The target was a Bacteroidota protein annotated as containing a methionyl/leucyl tRNA synthetase domain, and the sequence used may represent only part of it. Its binding site spanned several strands and the loops around them.

Target sequence: MEKKEISLFVKCPLCGKSLMDDEFLLGNKPSVRVNIQTVEDRGVLHLCSIYGCTLKHIGIPVAEGEVVDMFCPHCNKELGISDKCPECEAPMVSFVIRAGGVVRICSRNGCASHHIVFKDVADEMSKFYYEYGF

Starting binder, a nanobody of 121 residues: QVQLVESGGGVVQPGRSLRLSCAASGFLSDFQSIGWYRQAPGKQRELVARIFVSYGIINYADSVKGRFTISRDNSKNTMYLQMNSLKPEDTAVYYCAATENPEDWGREFHWGQGTQVTVSS

Predicted complex (target, then binder):
Amino acid sequence: MEKKEISLFVKCPLCGKSLMDDEFLLGNKPSVRVNIQTVEDRGVLHLCSIYGCTLKHIGIPVAEGEVVDMFCPHCNKELGISDKCPECEAPMVSFVIRAGGVVRICSRNGCASHHIVFKDVADEMSKFYYEYGF
Amino acid sequence: QVQLVESGGGVVQPGRSLRLSCAASGFLSDFQSIGWYRQAPGKQRELVARIFVSYGIINYADSVKGRFTISRDNSKNTMYLQMNSLKPEDTAVYYCAATENPEDWGREFHWGQGTQVTVSS
């Protein structure tokens, strides 16, 4: 049985601009680019756009277990401070999926918690499943 | 210019409590976030607890969850950190901080001078 690879196209939930970076590939797909800040440093984070893929490139030092604040590189607003991670209670970061729904990931370095949420279950789930061939 | 002044630090035995206070010259309600950070010798400064003012979300470091409580009193323009069940690893200089949105991106930090907390027998 062949496993389908889901490569997400995501946008900023605040300004609607694409967060995809096709000049920086992870898993041979465009990465998701955000600006990040720790107490000591500012820099760039690239995330694997493949759902379930934990590859990333962190452009500044980040300790294991450290919570990283994430910002949209286009509108400069902070992402994802409305919900807590169910695994570790760190803030979740949200991205809007072009096909429909919102993907949420944990902001703590070393936590792989993530999930997809649909606002209109009947409509958005149908569009998501149509695009990805479920 | 925002001024933040910490008080309440000291030397205590393991298992005891301390309450830190942070007095601000500006209104605490005007900031993006307010919180407590600490720095142990030879280590980076780390988040202990913070309040995102507009959203009302409180973050705690894993190492202090269930033991420390951040709070504020807007009428006194003061933020507090109640530290219970103190451990030797809580020994650090504790800083209060407030953040604002800069014109670019991220957070602009305003720091207090720090107050020493030492947990030892």

Residues are numbered sequentially along each chain, not by an antibody scheme. The target's strands presented Q37, R42, D69 and F71, while its loops presented V39, E78, I81, E89, P91 and R108. All structures and outcomes described here were computed, and none was verified by experiment. Each design was made by editing the best binder available at that point, termed the parent.

With R107T, the binder was predicted to bind the target less tightly. In the parent, R107 of CDR3 formed salt bridges with target D69 and E78 and backbone hydrogen bonds with target Q37 and R42. Threonine is short and uncharged, so it probably gave up the salt bridges while offering little packing in return, although the variant could not be placed reliably on the target. The starting binder remained the parent.

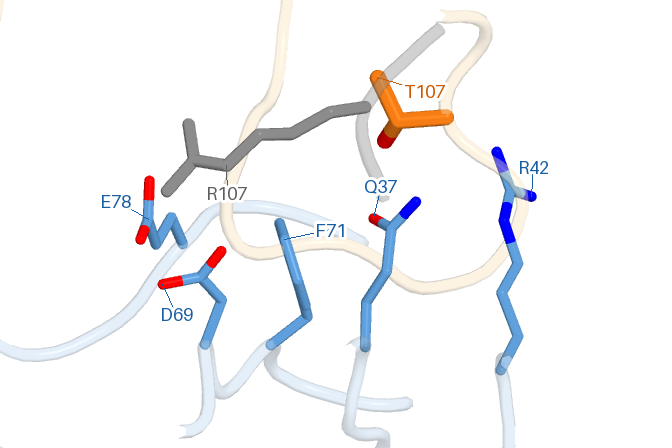
R107T is overlaid on the parent's pose, with the old side chain in gray, the new one in orange and target Q37, R42, D69, F71 and E78 in blue. In every panel, a dashed line is a polar contact in that particular model; the discussion ignores those that don't recur across predictions.

The modelled grip of the F52Y/R107L variant on the target tightened. L107 kept both backbone hydrogen bonds and, without the salt bridges, lay against target D69 and F71. In CDR2, the ring at position 52 shifted from target I81 to P91. Elsewhere, binder Q32 and N59 gained hydrogen bonds to target E78 and R108, respectively, and binder F109 met target V39. Binder R45, I57 and D62 lost their respective contacts with target V39, I81 and R108. Nonpolar packing beside F71 may have compensated for the lost charge, but neither edit could be credited alone. This design became the parent.

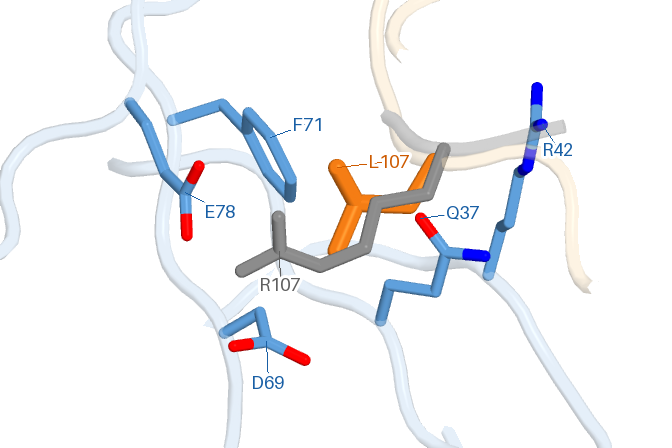
R107L is shown with target Q37, R42, D69, F71 and E78.

Predicted affinity was severely compromised by Y52H. The parent's tyrosine rested against target P91, whereas the histidine variant had no dependable binding pose. Proline rings pack well on aromatic faces, and the smaller, more polar imidazole was presumably a poorer partner. The edit was discarded.

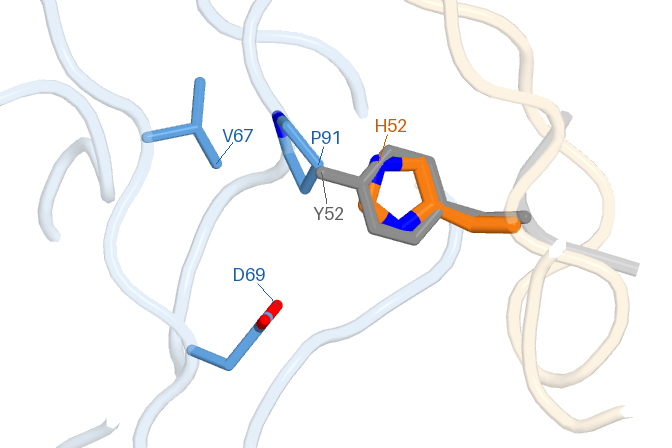
Y52H is shown with target V67, D69 and P91.

Relative to the parent, W105M was predicted to strongly disfavor complex formation. W105 of CDR3 had contacted target N35, I36, R42, F71 and N76 and made a backbone hydrogen bond to R42. No reliable complex emerged with methionine, which suggested that a flexible hydrophobic chain could not replace the broad, rigid indole across this surface. W105 was retained.

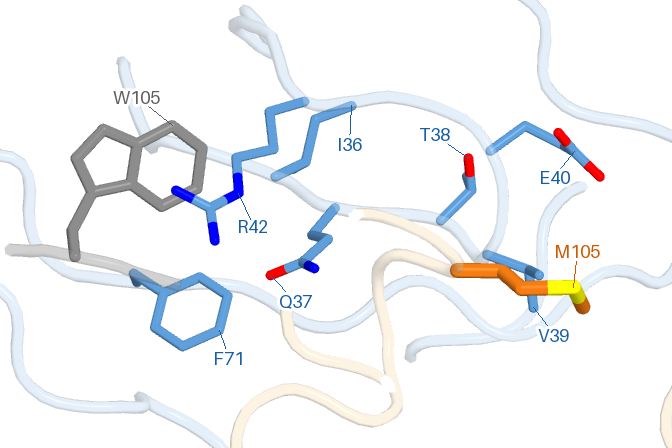
W105M is overlaid on the parent's pose among target I36, Q37, T38, V39, E40, R42 and F71.

The G106L variant was computed to bind far less strongly than the parent. G106 of CDR3 had only grazed target Q37, R42 and F71, yet replacing it left the binder's placement uncertain. There may have been no room for a side chain, or the loop may have needed a backbone conformation that glycine adopts most easily. The parent was unchanged.

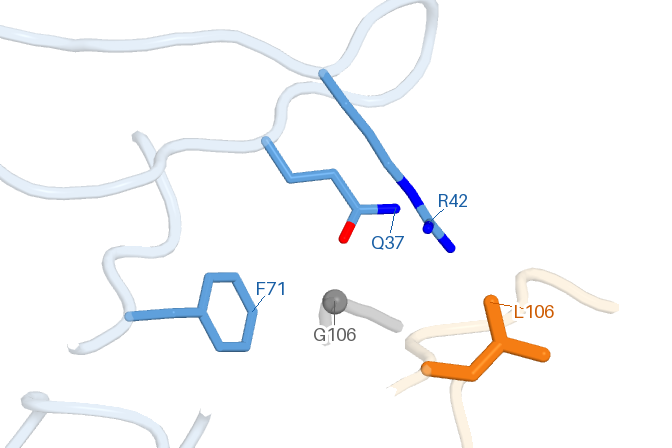
G106L is overlaid on the parent's pose beside target Q37, R42 and F71.

The expected effect of Y52Q was much weaker binding. Glutamine removed the CDR2 ring that had met target P91, and no trustworthy pose was obtained. Together with the histidine result, this suggested that hydrogen-bonding ability was no substitute for a large, mostly nonpolar aromatic face. Y52 was kept.

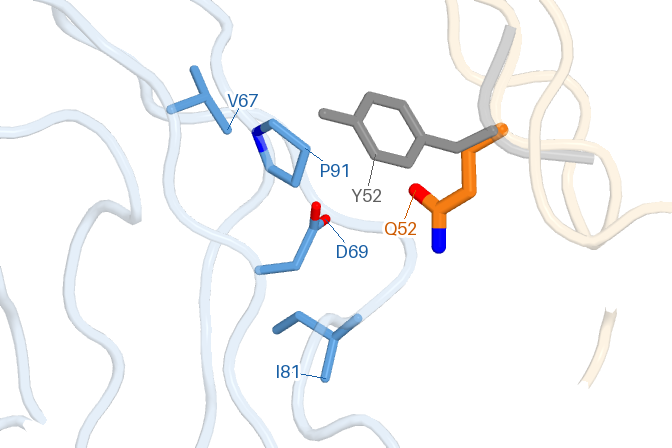
Y52Q is overlaid on the parent's pose near target V67, D69, I81 and P91.

With L107I, the binder was predicted to bind more tightly. This CDR3 residue kept its contact with target F71 and its backbone hydrogen bond to target Q37, and it now also packed against Q37. It gave up the contact with target D69 and the hydrogen bond to target R42. Because the two side chains are isomers, a better fit of shape was the likely cause. Threonine also branches near the backbone but had fared poorly in the starting binder, so nonpolar bulk probably mattered too. The edit was carried forward.

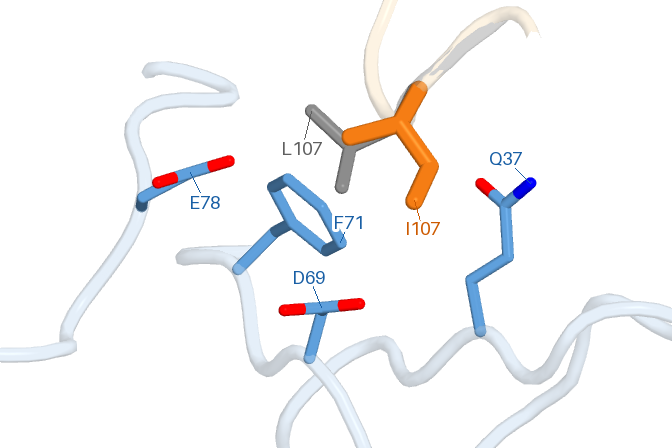
L107I is shown with target Q37, D69, F71 and E78.

The computed grip of the N59F variant tightened. At this CDR2 position, a hydrogen bond to target R108 gave way to packing against target V67, E89, A90 and R108. Binder framework residues D62 and K65 also gained salt bridges with target R108 and E89, respectively. The ring plausibly covered nonpolar surface, including the carbon stems of the charged side chains, while leaving their tips free to pair. This design became the parent.

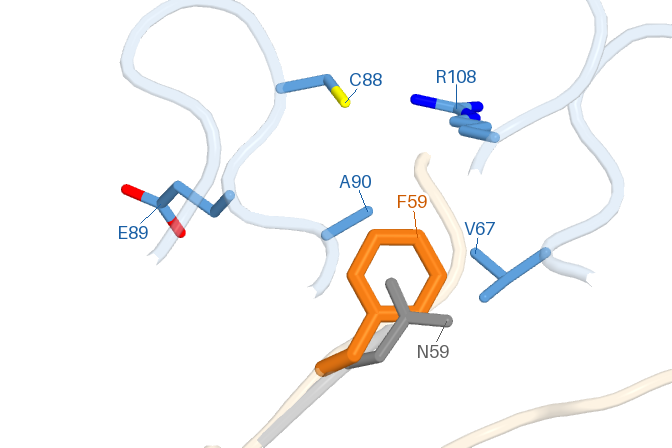
N59F is shown with target V67, C88, E89, A90 and R108.

Predicted affinity was essentially unaltered by F109Y. Either ring at this CDR3 position lay against target V39, and the added hydroxyl found no new partner. The parent kept F109.

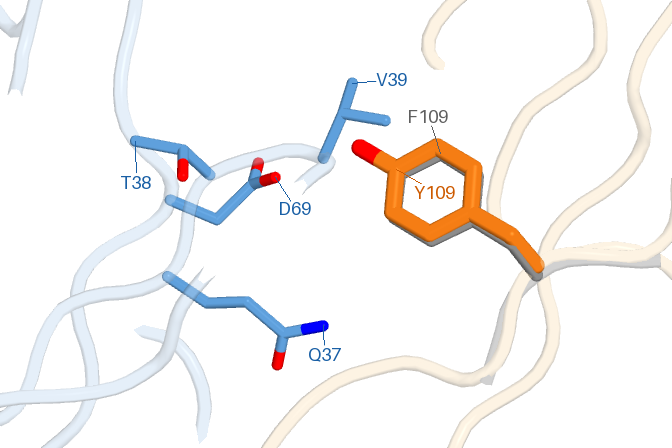
F109Y is shown with target Q37, T38, V39 and D69.

Relative to the parent, Y55H/I57F was predicted to disfavor complex formation. In CDR2, Y55 had hydrogen-bonded to target E78 and contacted G80, I81 and P91, whereas H55 made only a hydrogen bond to the backbone of I81. F57 kept the isoleucine's contacts with target K84 and P91 and exchanged S82 for I81 and A90. Binder Y52 also reached target I81, while binder F59 lost contact with target R108. The cost could have come from losing the tyrosine or from accommodating a bulkier residue near F59, and neither edit was adopted.

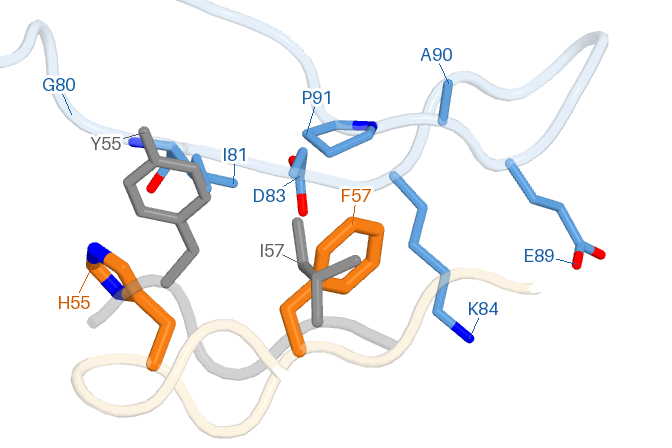
Y55H/I57F is shown with target G80, I81, D83, K84, E89, A90 and P91.

The E108I variant was computed to bind about as strongly as the parent. Neither residue at this CDR3 position made a persistent contact with the target, which probably explained why so large a change in chemistry mattered so little. The edit was not kept.

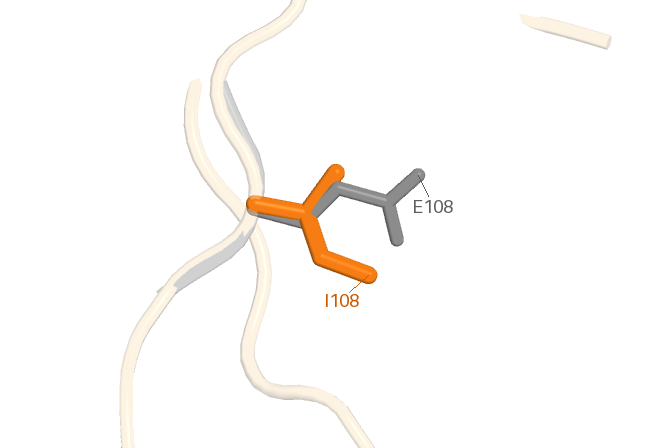
E108I is shown with no target residue close enough to be drawn.

The expected effect of Y52F/G106I was far weaker binding. The parent's Y52 had met target P91 and its G106 had lain close to target Q37, R42 and F71, but the variant could not be positioned with confidence. G106I was the likelier cause, since the starting binder had accommodated F52 and leucine at position 106 had been very damaging. The pair did not isolate either effect, however, and both edits were dropped.

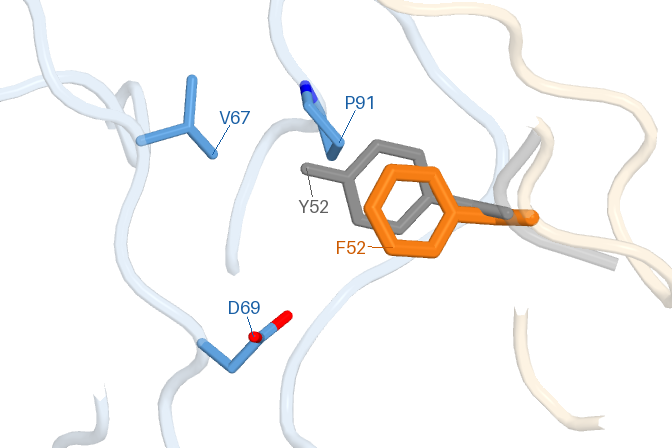
Y52F is overlaid on the parent's pose near target V67, D69 and P91.

With Q32N, the binder was predicted to bind about as tightly as before. The shorter amide in CDR1 preserved the hydrogen bond to target E78. Its packing against E78 was lost, as was that of binder I107 against target Q37, at no evident cost. The parent retained Q32.

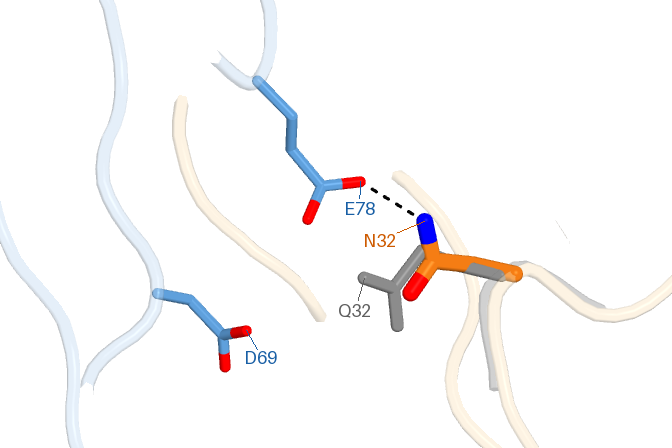
Q32N is shown with target D69 and E78.

The modelled grip of the Q32K variant loosened. Lysine replaced the hydrogen bond and packing at target E78 with a salt bridge, and binder I107 again lost its packing on target Q37. That loss had been tolerated with asparagine, so the contacts alone did not explain the decline. One possibility was that the salt bridge did not repay the cost of stripping water from a charged group. The edit was rejected.

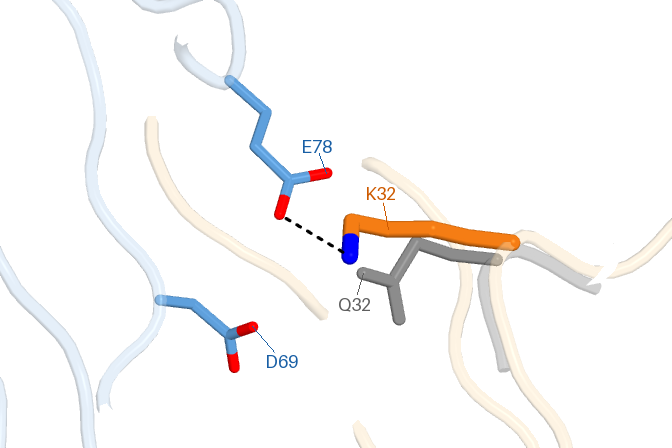
Q32K is shown with target D69 and E78.

Predicted affinity was about the same after Y55S. Serine lost the tyrosine's hydrogen bond to target E78 and nearly all its packing, only brushing target I81. Its CDR2 neighbors may have compensated, as Y52 gained contact with target I81 and I57 moved from target S82 to D83. The tyrosine thus appeared dispensable, which argued against its loss alone explaining the Y55H/I57F result. The parent was unchanged.

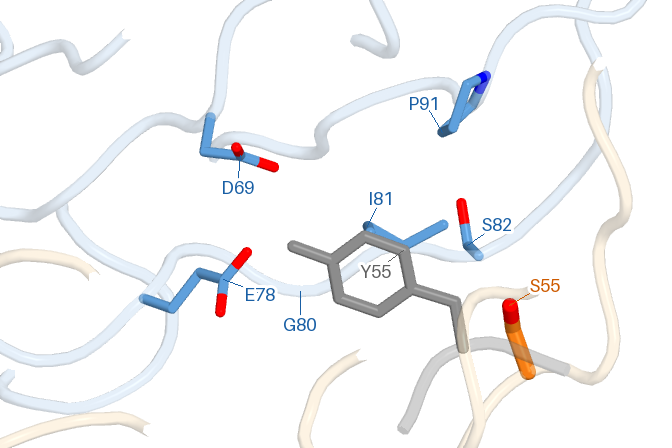
Y55S is shown with target D69, E78, G80, I81, S82 and P91.

The best design overall carried F52Y/N59F/R107I relative to the starting binder. It was predicted to bind far better than that binder, and its interface was modelled with confidence.

Final sequence: QVQLVESGGGVVQPGRSLRLSCAASGFLSDFQSIGWYRQAPGKQRELVARIYVSYGIIFYADSVKGRFTISRDNSKNTMYLQMNSLKPEDTAVYYCAATENPEDWGIEFHWGQGTQVTVSS

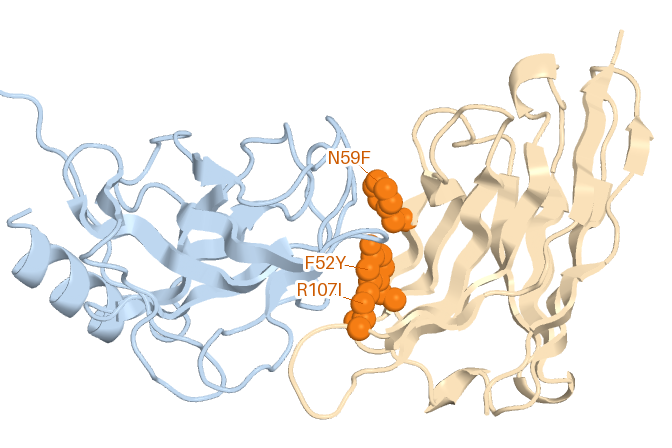
The final complex is shown with the target in pale blue, the binder in pale orange and the side chains that differ from the start as orange spheres.

Taken together, the predictions favored a binder with well-fitted nonpolar side chains on two patches of the target. On the strands around target Q37, R42 and F71, they favored tryptophan at binder position 105, glycine at 106 and isoleucine at 107. Around target V67 and E89 to P91, they favored six-membered aromatic rings in CDR2, namely tyrosine at 52 and phenylalanine at 59. A neutral amide at binder position 32 suited target E78. Binder R50, D62, K65 and D104 formed salt bridges with target D69, R108, E89 and R42, respectively, and binder Y37, F109 and W111 covered target V39, although the need for these contacts was not tested directly. F109Y, E108I and Y55S were tolerated without gain. The predictions argued against bulk at binder position 106, methionine at 105, smaller polar residues at 52, threonine at 107, lysine at 32 and the Y55H/I57F pair.